# A minibinder against dTTP/UTP pyrophosphatase

The starting design was a 76-residue helical minibinder that sat against dTTP/UTP pyrophosphatase mainly through its second and third helices. All structures and binding effects described here were computed, and none was measured.

Target sequence: MSDATLAADPPRLYLASASPRRRELLLQIGLTHTVLRVPAPPGEDEPQHPGEAACDYVRRTARDKAERGQAWLHSQQLPDLPLLAADTTVILDGIVLGKPADRADALRMLAALSGREHEVHAAVALCHQGRLYEDVSITRVRMRALEQAELQRYCDSGEPYGKAGAYGIQGLAGAFVSHIAGSYTGVMGLPIYETAALLRSAGIAVP

Starting design: MLEIMYEGLKELLENPSDNSEDNDEYIEEFSEENKFTSWQHEIFRRAFYIALFVVKKGDFEKALEEALEWLEKNGI

A model of the two together, with the target as the first chain:
């Protein structure tokens, strides 16, 4: 992990995410970075609070990751660079579809998404010089009707697990998506248009 | 390659985190240290998650066997 700084240019920011997709997306727009490995809070993935609206959940989760990352970086006395965090959430009928707990849960989620349109909310949060910058990208994604046999094969591929809504658009499930209106990079996990805009608002050139 | 992934899976499945981001971080670190291609990284990640559900039922040996079988079926 520490060897990520061997890139030709010095890092311009911290990324509080180990996601290879988010790393690749940042590099596409010239943002060399260091992955900041922030210890996760105790327990399972970030839970939605009782009564919390899905849109508030995704925004809060990205903000919490950024704030925990900032605290961690200060506790480790690391150089003071901008810190970027993100969270991506799949929403169907106003309900968050988190990461599937098992194969049966993945099948349930995919069956619910089949033949319908859902929303993907991709929140970004940037901490820089004591300020917090935030934005959310909302994308509508339509899946074609999916037969049970192909859902079973998809779940056996291993791809759904660890992913919100039990799918990743840039992989095998790309063959299920018939239409997208919004940010493809947001659905992948880091909406680079919004990210670049936040960085510019914070006085950071992009590229 | 199978031997390298076996050691990584054995270590991670022995003490998986309840938090998925911690597990993803280990997967990324292990992949970088061993210079996995993007495909190898993804196959390793899938093997881990396929086995994780068996570990949650308390059967580490079965989880490791299933992950190894899956890796072999998928060209590792």
């Amino acid at each position: 992990m520490s060897d990520a700084t061997l890139a030709a240019d010095p890092p311009r920011l911290y990324l509080a995410s180990a996601s290879p997709r988010r790393r690749e997306l940042l590099l596409q727009i010239g943002l060399t970075h260091t992955v900041l490995r922030v210890p996760a809070p105790p327990g399972e993935d970030e839970p939605q609070h009782p009564g919390e609206a899905a849109c508030d959940y995704v925004r809060r989760t990205a903000r919490d990751k950024a704030e925990r990352g900032q605290a961690w970086l200060h506790s480790q006395q690391l150089p003071d660079l901008p810190l970027l965090a993100a969270d991506t959430t799949v929403i169907l009928d106003g309900i968050v579809l988190g990461k599937p707990a098992d194969r049966a849960d993945a099948l349930r989620m995919l069956a619910a998404l089949s033949g319908r349109e859902h929303e993907v909310h991709a929140a970004v949060a940037l901490c820089h010089q004591g300020r917090l910058y935030e934005d959310v990208s909302i994308t509508r994604v339509r899946m074609r009707a999916l037969e049970q046999a192909e859902l079973q094969r998809y779940c056996d591929s291993g791809e759904p697990y660890g992913k919100a809504g039990a799918y990743g658009i840039q992989g095998l499930a790309g063959a299920f998506v018939s239409h997208i209106a919004g940010s493809y990079t947001g659905v992948m996990g880091l909406p680079i248009y919004e990210t670049a805009a936040l960085l510019r608002s914070a006085g950071i050139a992009v590229p | 390659m199978l031997e390298i992934m076996y050691e990584g899976l054995k270590e991670l499945l022995e003490n998986p985190s309840d938090n998925s981001e911690d597990n993803d971080e280990y997967i990324e670190e292990f992949s970088e240290e061993n210079k996995f291609t993007s495909w190898q990284h993804e196959i390793f990640r899938r093997a881990f998650y396929i086995a994780l559900f068996v570990v949650k039922k308390g059967d580490f040996e079965k989880a490791l066997e299933e992950a190894l079988e899956w890796l072999e079926k998928n060209g590792i």

On the binder's helix 2, Ser20 hydrogen-bonded to target Asp45 and Lys99, and a row of glutamates paired with target Lys65, Arg37 and Arg23. Helix 3 lay along the target loop from Gly158 to Lys163, and helix 4 reached target Asp156 through Trp70.

Each mutant was made from, and compared with, the best design so far, called the working design. Residues belong to the binder unless marked as the target's.

## Helix 2 and its approach loop

The first mutant put leucine in place of Asn19, asparagine in place of Ser20 and tyrosine in place of Glu42. Asn19 had rested on target Ala40, Ser20 had bonded to target Asp45 and Lys99, and Glu42 had sat near target Glu159. Predicted affinity was far lower than the starting design's. No reliable pose emerged, so disruption of the serine's hydrogen bonds is only one possible cause.

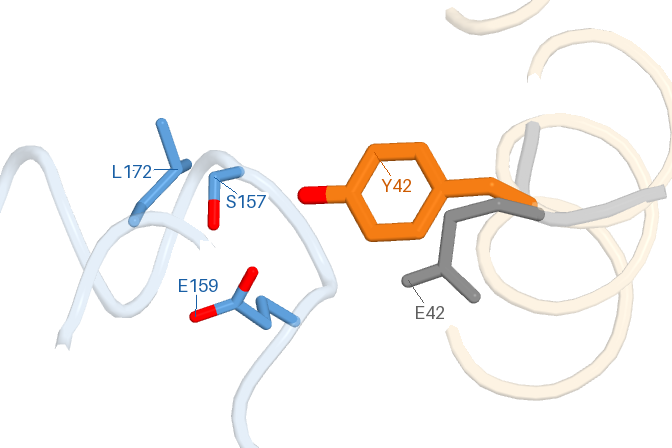
Tyrosine in place of Glu42, overlaid on the earlier pose near target Ser157, Glu159 and Leu172, with the old side chain gray, the new one orange and target residues blue. Dashes in these pictures mark polar contacts in a single prediction; a bond that most other predictions lack is treated as absent in the text.

Next came phenylalanine in place of Glu25, which had formed a salt bridge with target Arg37. The modelled complex appeared far more stable, and this became the working design. The ring lay against target Ser17, Ala18, Val35, Leu36 and Arg37, while Tyr26 gained contact with target Arg37 and Trp70 with target Ser157. Burying this largely nonpolar patch was probably worth more than an exposed ion pair.

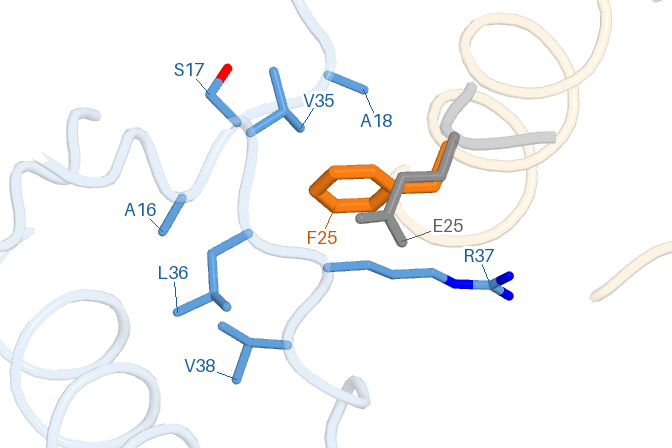
Phenylalanine in place of Glu25, with target Ser17, Ala18, Val35, Leu36 and Arg37.

Arginine in place of Ser20, the partner of target Asp45 and Lys99, was predicted to reduce affinity sharply. The arginine reached the backbone of target Lys99 and Pro100 but gave up the bonds to target Asp45, and Asn19 left target Ala40. A long side chain seemed unable to reproduce the serine's close fit at the start of the helix.

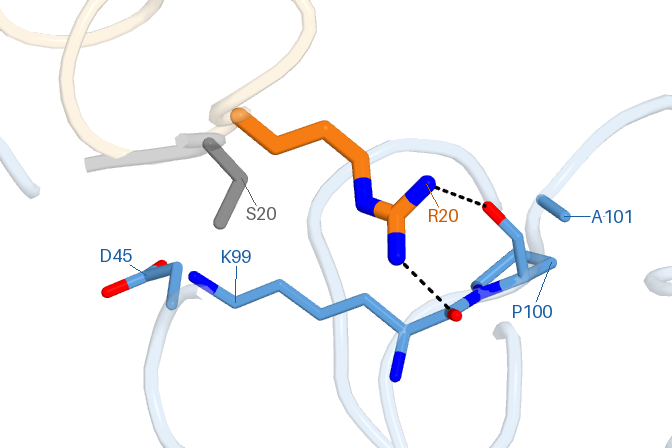
Arginine in place of Ser20, with target Asp45, Lys99 and Pro100.

## Helices 3 and 4

With glycine in place of Ala51, which had no lasting contact with the target, the computed interaction was roughly preserved. Glycine made no contact either, and although Ile50 drew away from target Gly158, and Glu42 from target Glu159, the net effect seemed negligible. The working design kept alanine.

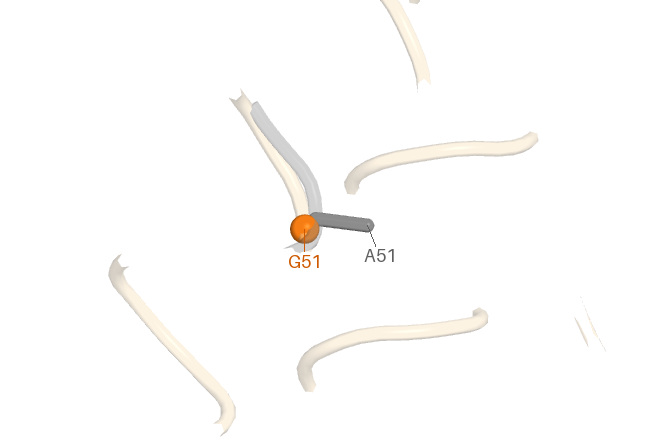
Glycine in place of Ala51, with no target residue near enough to draw.

Glutamate in place of Ser38 came together with leucine in place of Trp70. The serine had hydrogen-bonded to target Glu24, while the tryptophan had bonded to the backbone of target Asp156 and leaned on target Ser157. Predicted affinity was higher, and both replacements were carried forward. Glu38 formed a salt bridge with target Arg21, though close to the like charge of target Glu24, and Leu70 only grazed the tryptophan's former partners. Either the new ion pair or the removal of a bulky ring could have helped; this mutant alone could not separate them.

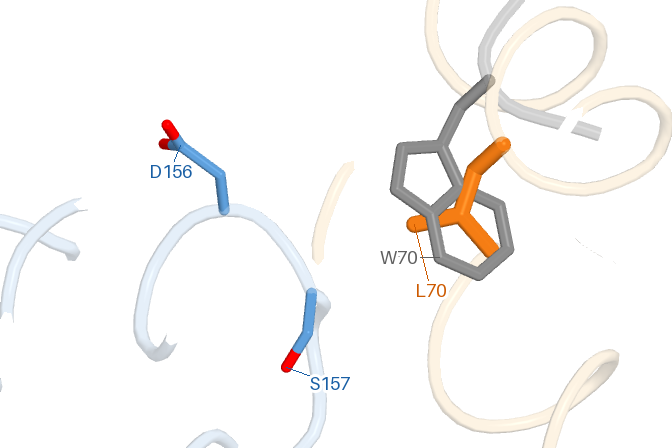
Leucine in place of Trp70, with target Asp156 and Ser157.

## Along the faces of helices 2 and 3

The next mutant had serine in place of Tyr26, leucine in place of Glu28 and leucine in place of Phe53. Tyr26 had lain against target Arg37, Glu28 had paired with target Arg23, and Phe53 had covered target Ala101, Asp102 and Tyr161. The modelled complex appeared more stable, and all three joined the working design. Ser26 and the backbone of Asp22 now hydrogen-bonded to target Arg37, Leu28 met target Ala18, and Leu53 retained target Asp102 and Tyr161. Better polar contacts around the arginine and extra nonpolar cover beside Phe25 are plausible reasons, but no single replacement could be credited.

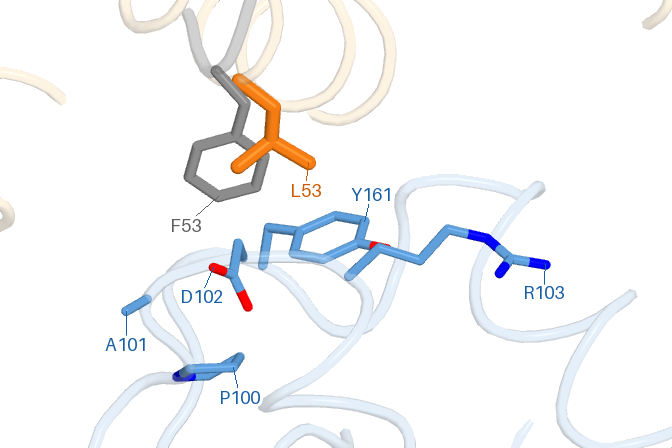
Leucine in place of Phe53, with target Ala101, Asp102 and Tyr161.

Isoleucine in place of Leu28, which rested on target Ala18, was predicted to leave affinity about the same. It touched the same alanine, suggesting that this small patch was indifferent to where the side chain branched. Leucine stayed.

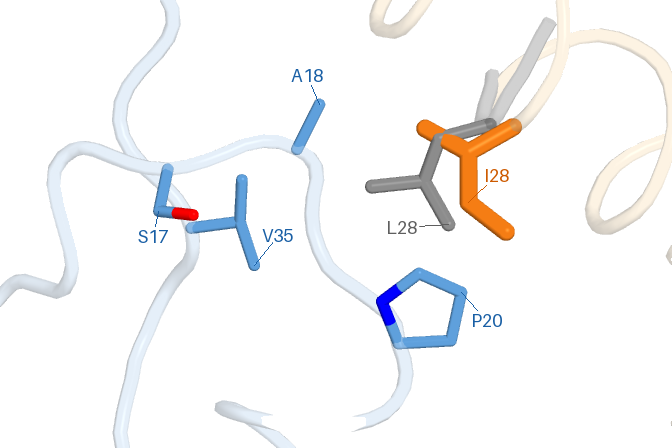
Isoleucine in place of Leu28, with target Ala18 and Pro20.

With glutamine in place of Glu32, the salt-bridge partner of target Arg23, the computed interaction was essentially preserved. Glutamine hardly reached the arginine, so that ion pair probably contributed little, as is common where water competes for both charges. The replacement was not kept.

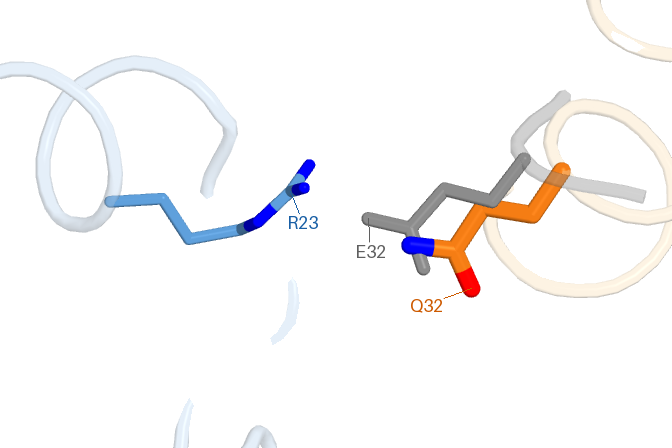
Glutamine in place of Glu32, with target Arg23.

Another mutant combined valine in place of Asp24 with histidine in place of Leu70. Asp24 had only brushed target Ala18, Lys99 and Gly162, and Leu70 had skimmed target Asp156 to Gly158. Predicted affinity was far lower than the working design's. Val24 settled against target Ala18, and Ser157 of the target had only faint contact with His70. These contacts did not explain so large a loss, though valine's poor fit to helices or the removal of a negative charge near target Lys99 might have mattered.

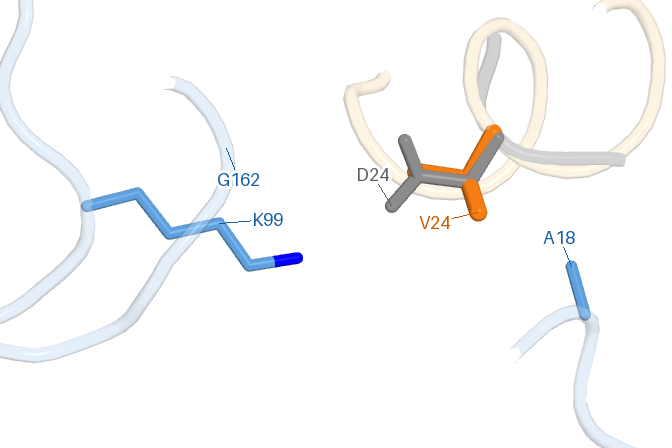
Valine in place of Asp24, with target Ala18, Lys99 and Gly162.

Serine in place of Glu38 restored the starting residue where the glutamate had paired with target Arg21, near target Glu24. The modelled complex appeared about as stable, and Glu38 was retained. The serine found no steady partner. The glutamate's attraction and repulsion may have roughly cancelled, which points to Leu70 as the likelier source of their earlier joint gain.

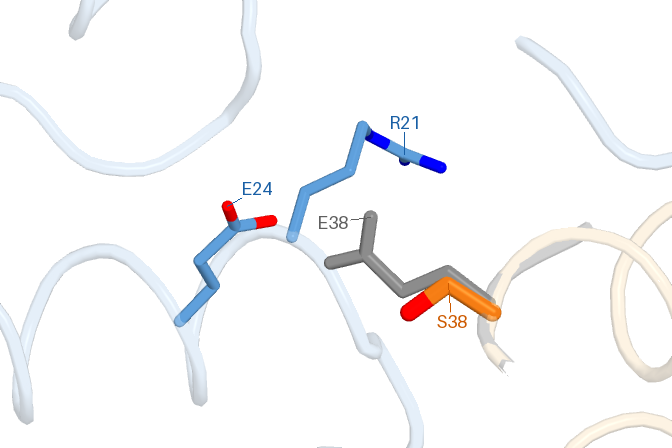
Serine in place of Glu38, with target Arg21 and Glu24.

Glycine in place of Glu29, which lay along target Arg37 and formed a salt bridge with it, was predicted to reduce affinity greatly. The mutant could not be placed on the target with confidence. Glycine removes the charge and also tends to loosen a helix, so both effects may have contributed.

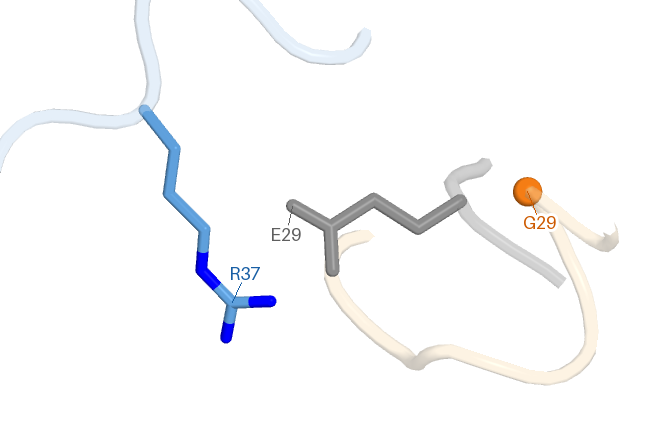
Glycine in place of Glu29, overlaid on the earlier pose beside target Arg37.

## The target's Tyr161 loop and the start of helix 2

Leucine in place of Tyr49 was paired with asparagine in place of Ile50. The tyrosine had covered target Tyr161 and Gly162, and the isoleucine target Gly158 and Tyr161. The computed interaction was greatly weakened. Both new residues still touched target Tyr161 but lost the glycines, and Arg45 traded its bonds to the backbone of target Glu159 and Tyr161 for bonding to target Gly162. Glycines leave a loop's backbone open to close packing, and the original pair probably covered it better.

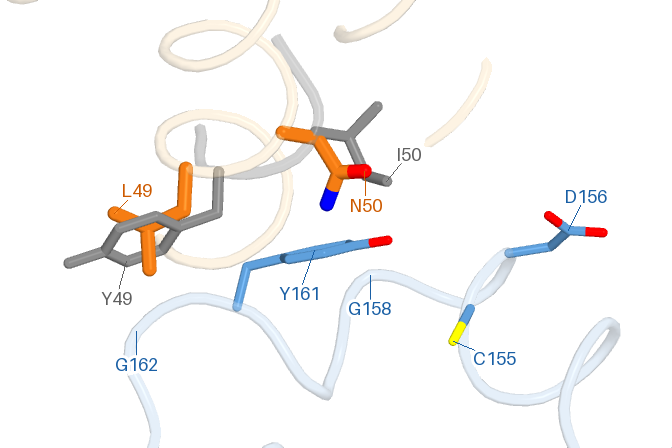
Leucine in place of Tyr49 and asparagine in place of Ile50, with target Gly158, Tyr161 and Gly162.

Then came aspartate in place of Glu21, tryptophan in place of Glu32 and phenylalanine in place of Leu53. The glutamates had paired with target Lys65 and Arg23 respectively, and the leucine had touched target Asp102 and Tyr161. Predicted affinity was far lower. Asp21 kept its salt bridge and added a backbone hydrogen bond to target Lys99, Trp32 had no steady contact, and Phe53 regained target Ala101. The whole binder shifted, perhaps to accommodate the shorter aspartate, though any of the three could have been responsible.

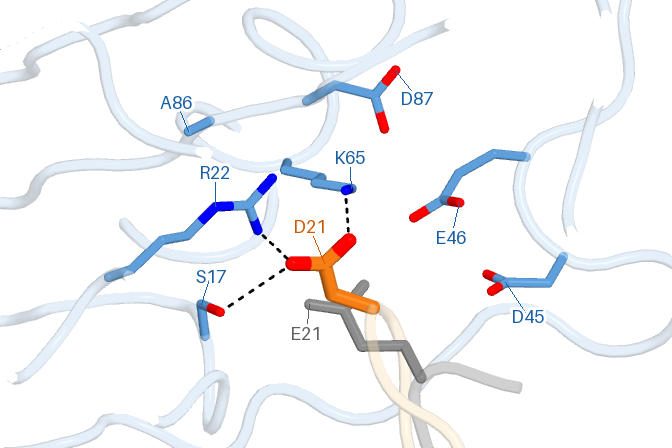
Aspartate in place of Glu21, with target Asp45 and Lys65.

The following mutant carried serine in place of Asn19, lysine in place of Ser20 and histidine in place of Glu42. Asn19 had touched target Ala40, Ser20 had held target Asp45 and Lys99, and Glu42 had faced target Glu159. The modelled complex appeared less stable. Ser19 and the backbone of Lys20 bonded to target Asp45, and His42 to target Glu159, but Arg45 and Arg46 lost their bonds to that glutamate. The new contacts apparently did not repay the disturbance of the old ones.

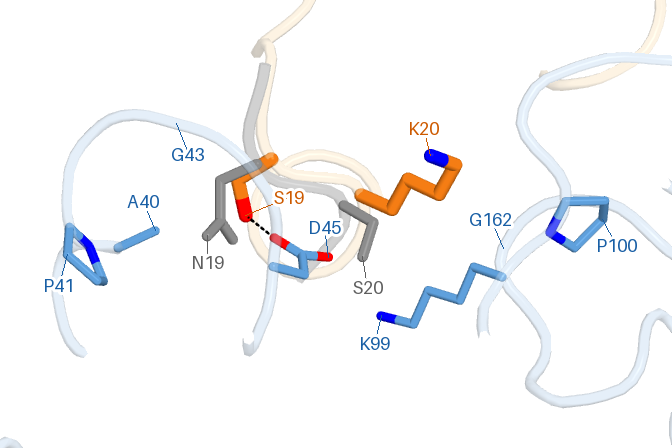
Serine in place of Asn19 and lysine in place of Ser20, with target Ala40, Asp45 and Lys99.

Tyrosine in place of Ser26, glutamine in place of Glu42 and aspartate in place of Arg45 were tried together. Ser26 had bonded to target Arg37, Glu42 had neighboured target Glu159, and Arg45 had bonded to the backbone of target Glu159 and Tyr161, near target Lys163. The combination was predicted to reduce affinity steeply. Tyr26 leaned on target Arg37, which lost its bond to the backbone of Asp22, while Gln42 and the binder's new Asp45 scarcely reached the target. Losing Arg45 was the likeliest cause, since aspartate cannot donate hydrogen bonds to backbone carbonyls, but that replacement was not tested alone.

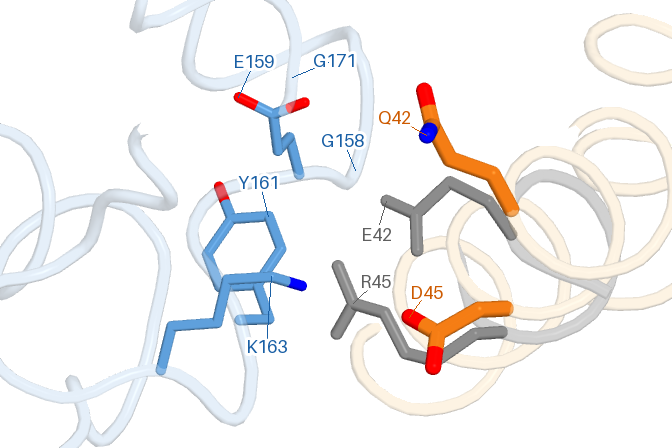
Aspartate in place of Arg45 and glutamine in place of Glu42, with target Glu159, Tyr161 and Lys163.

## The ends of the contact helices

Aspartate in place of Glu38 came with tyrosine in place of His41 and arginine in place of Gly75. Glu38 had paired with target Arg21, His41 had rested on target Pro20, and Gly75 had no regular partner. The computed interaction was about the same, and none was adopted. Tyr41 still covered the proline, while Asp38 and Arg75 made no lasting contact. Either ring seemed adequate at position 41, and the salt bridge again looked dispensable.

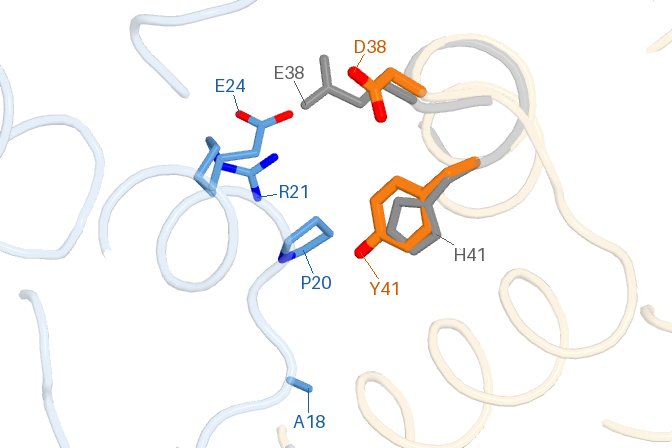
Tyrosine in place of His41 and aspartate in place of Glu38, with target Pro20, Arg21 and Glu24.

A further mutant put tyrosine in place of Glu21, the partner of target Lys65, and valine in place of Leu53, which touched target Asp102 and Tyr161. Predicted affinity was lower. Tyr21 lay against target Val38 and Ala40 and bonded to the former's backbone, but the salt bridge was gone, and Val53 fell short of target Tyr161. Either loss could have outweighed the new packing.

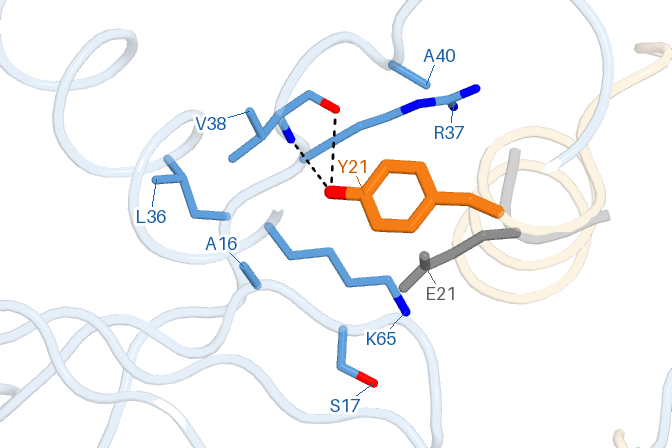
Tyrosine in place of Glu21, with target Val38, Ala40 and Lys65.

Glutamine in place of Glu21 was combined with glutamate in place of Ile50, changing the partner of target Lys65 and a residue that covered target Gly158 and Tyr161. The modelled complex appeared far less stable. Both new side chains made only glancing contacts. The mutant probably paid for giving up a salt bridge, for putting an acid on a packing surface near target Asp156, or for both.

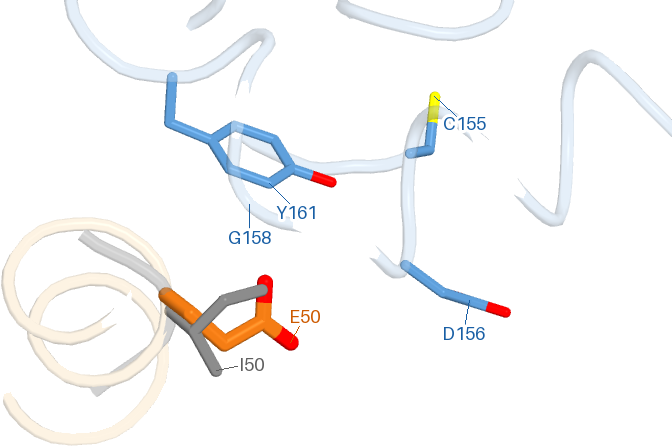
Glutamate in place of Ile50, with target Cys155, Asp156, Gly158 and Tyr161.

## The interface as a whole

The best design overall carried phenylalanine in place of Glu25, serine in place of Tyr26, glutamate in place of Ser38, and leucine in place of each of Glu28, Phe53 and Trp70. It was predicted to bind far better than the start, with a confidently modelled interface.

Final design: MLEIMYEGLKELLENPSDNSEDNDFSILEFSEENKFTEWQHEIFRRAFYIALLVVKKGDFEKALEEALELLEKNGI

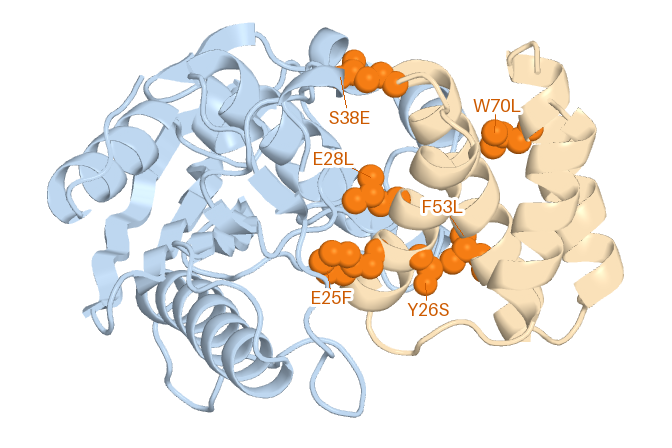
The final complex, with the target pale blue, the binder pale orange and side chains that differ from the start as orange spheres.

Most clearly, the predictions favored a large nonpolar ring at position 25, against the patch around target Ala18 and Val35. Single replacements also supported a small polar serine at 20, beside target Asp45 and Lys99, and glutamate at 29, facing target Arg37. Combined replacements argued less directly for glutamate at 21, aspartate at 24, serine at 26, arginine at 45 to bond to the target's loop backbone, tyrosine and isoleucine at 49 and 50 to cover that loop, and aliphatic side chains at 28, 53 and 70.

Positions 32, 38, 41, 51 and 75 tolerated at least some change. The predictions disfavored long basic side chains at 20, glycine at 29, and combinations that put an acid at 45, placed a polar residue at 50 or removed Glu21.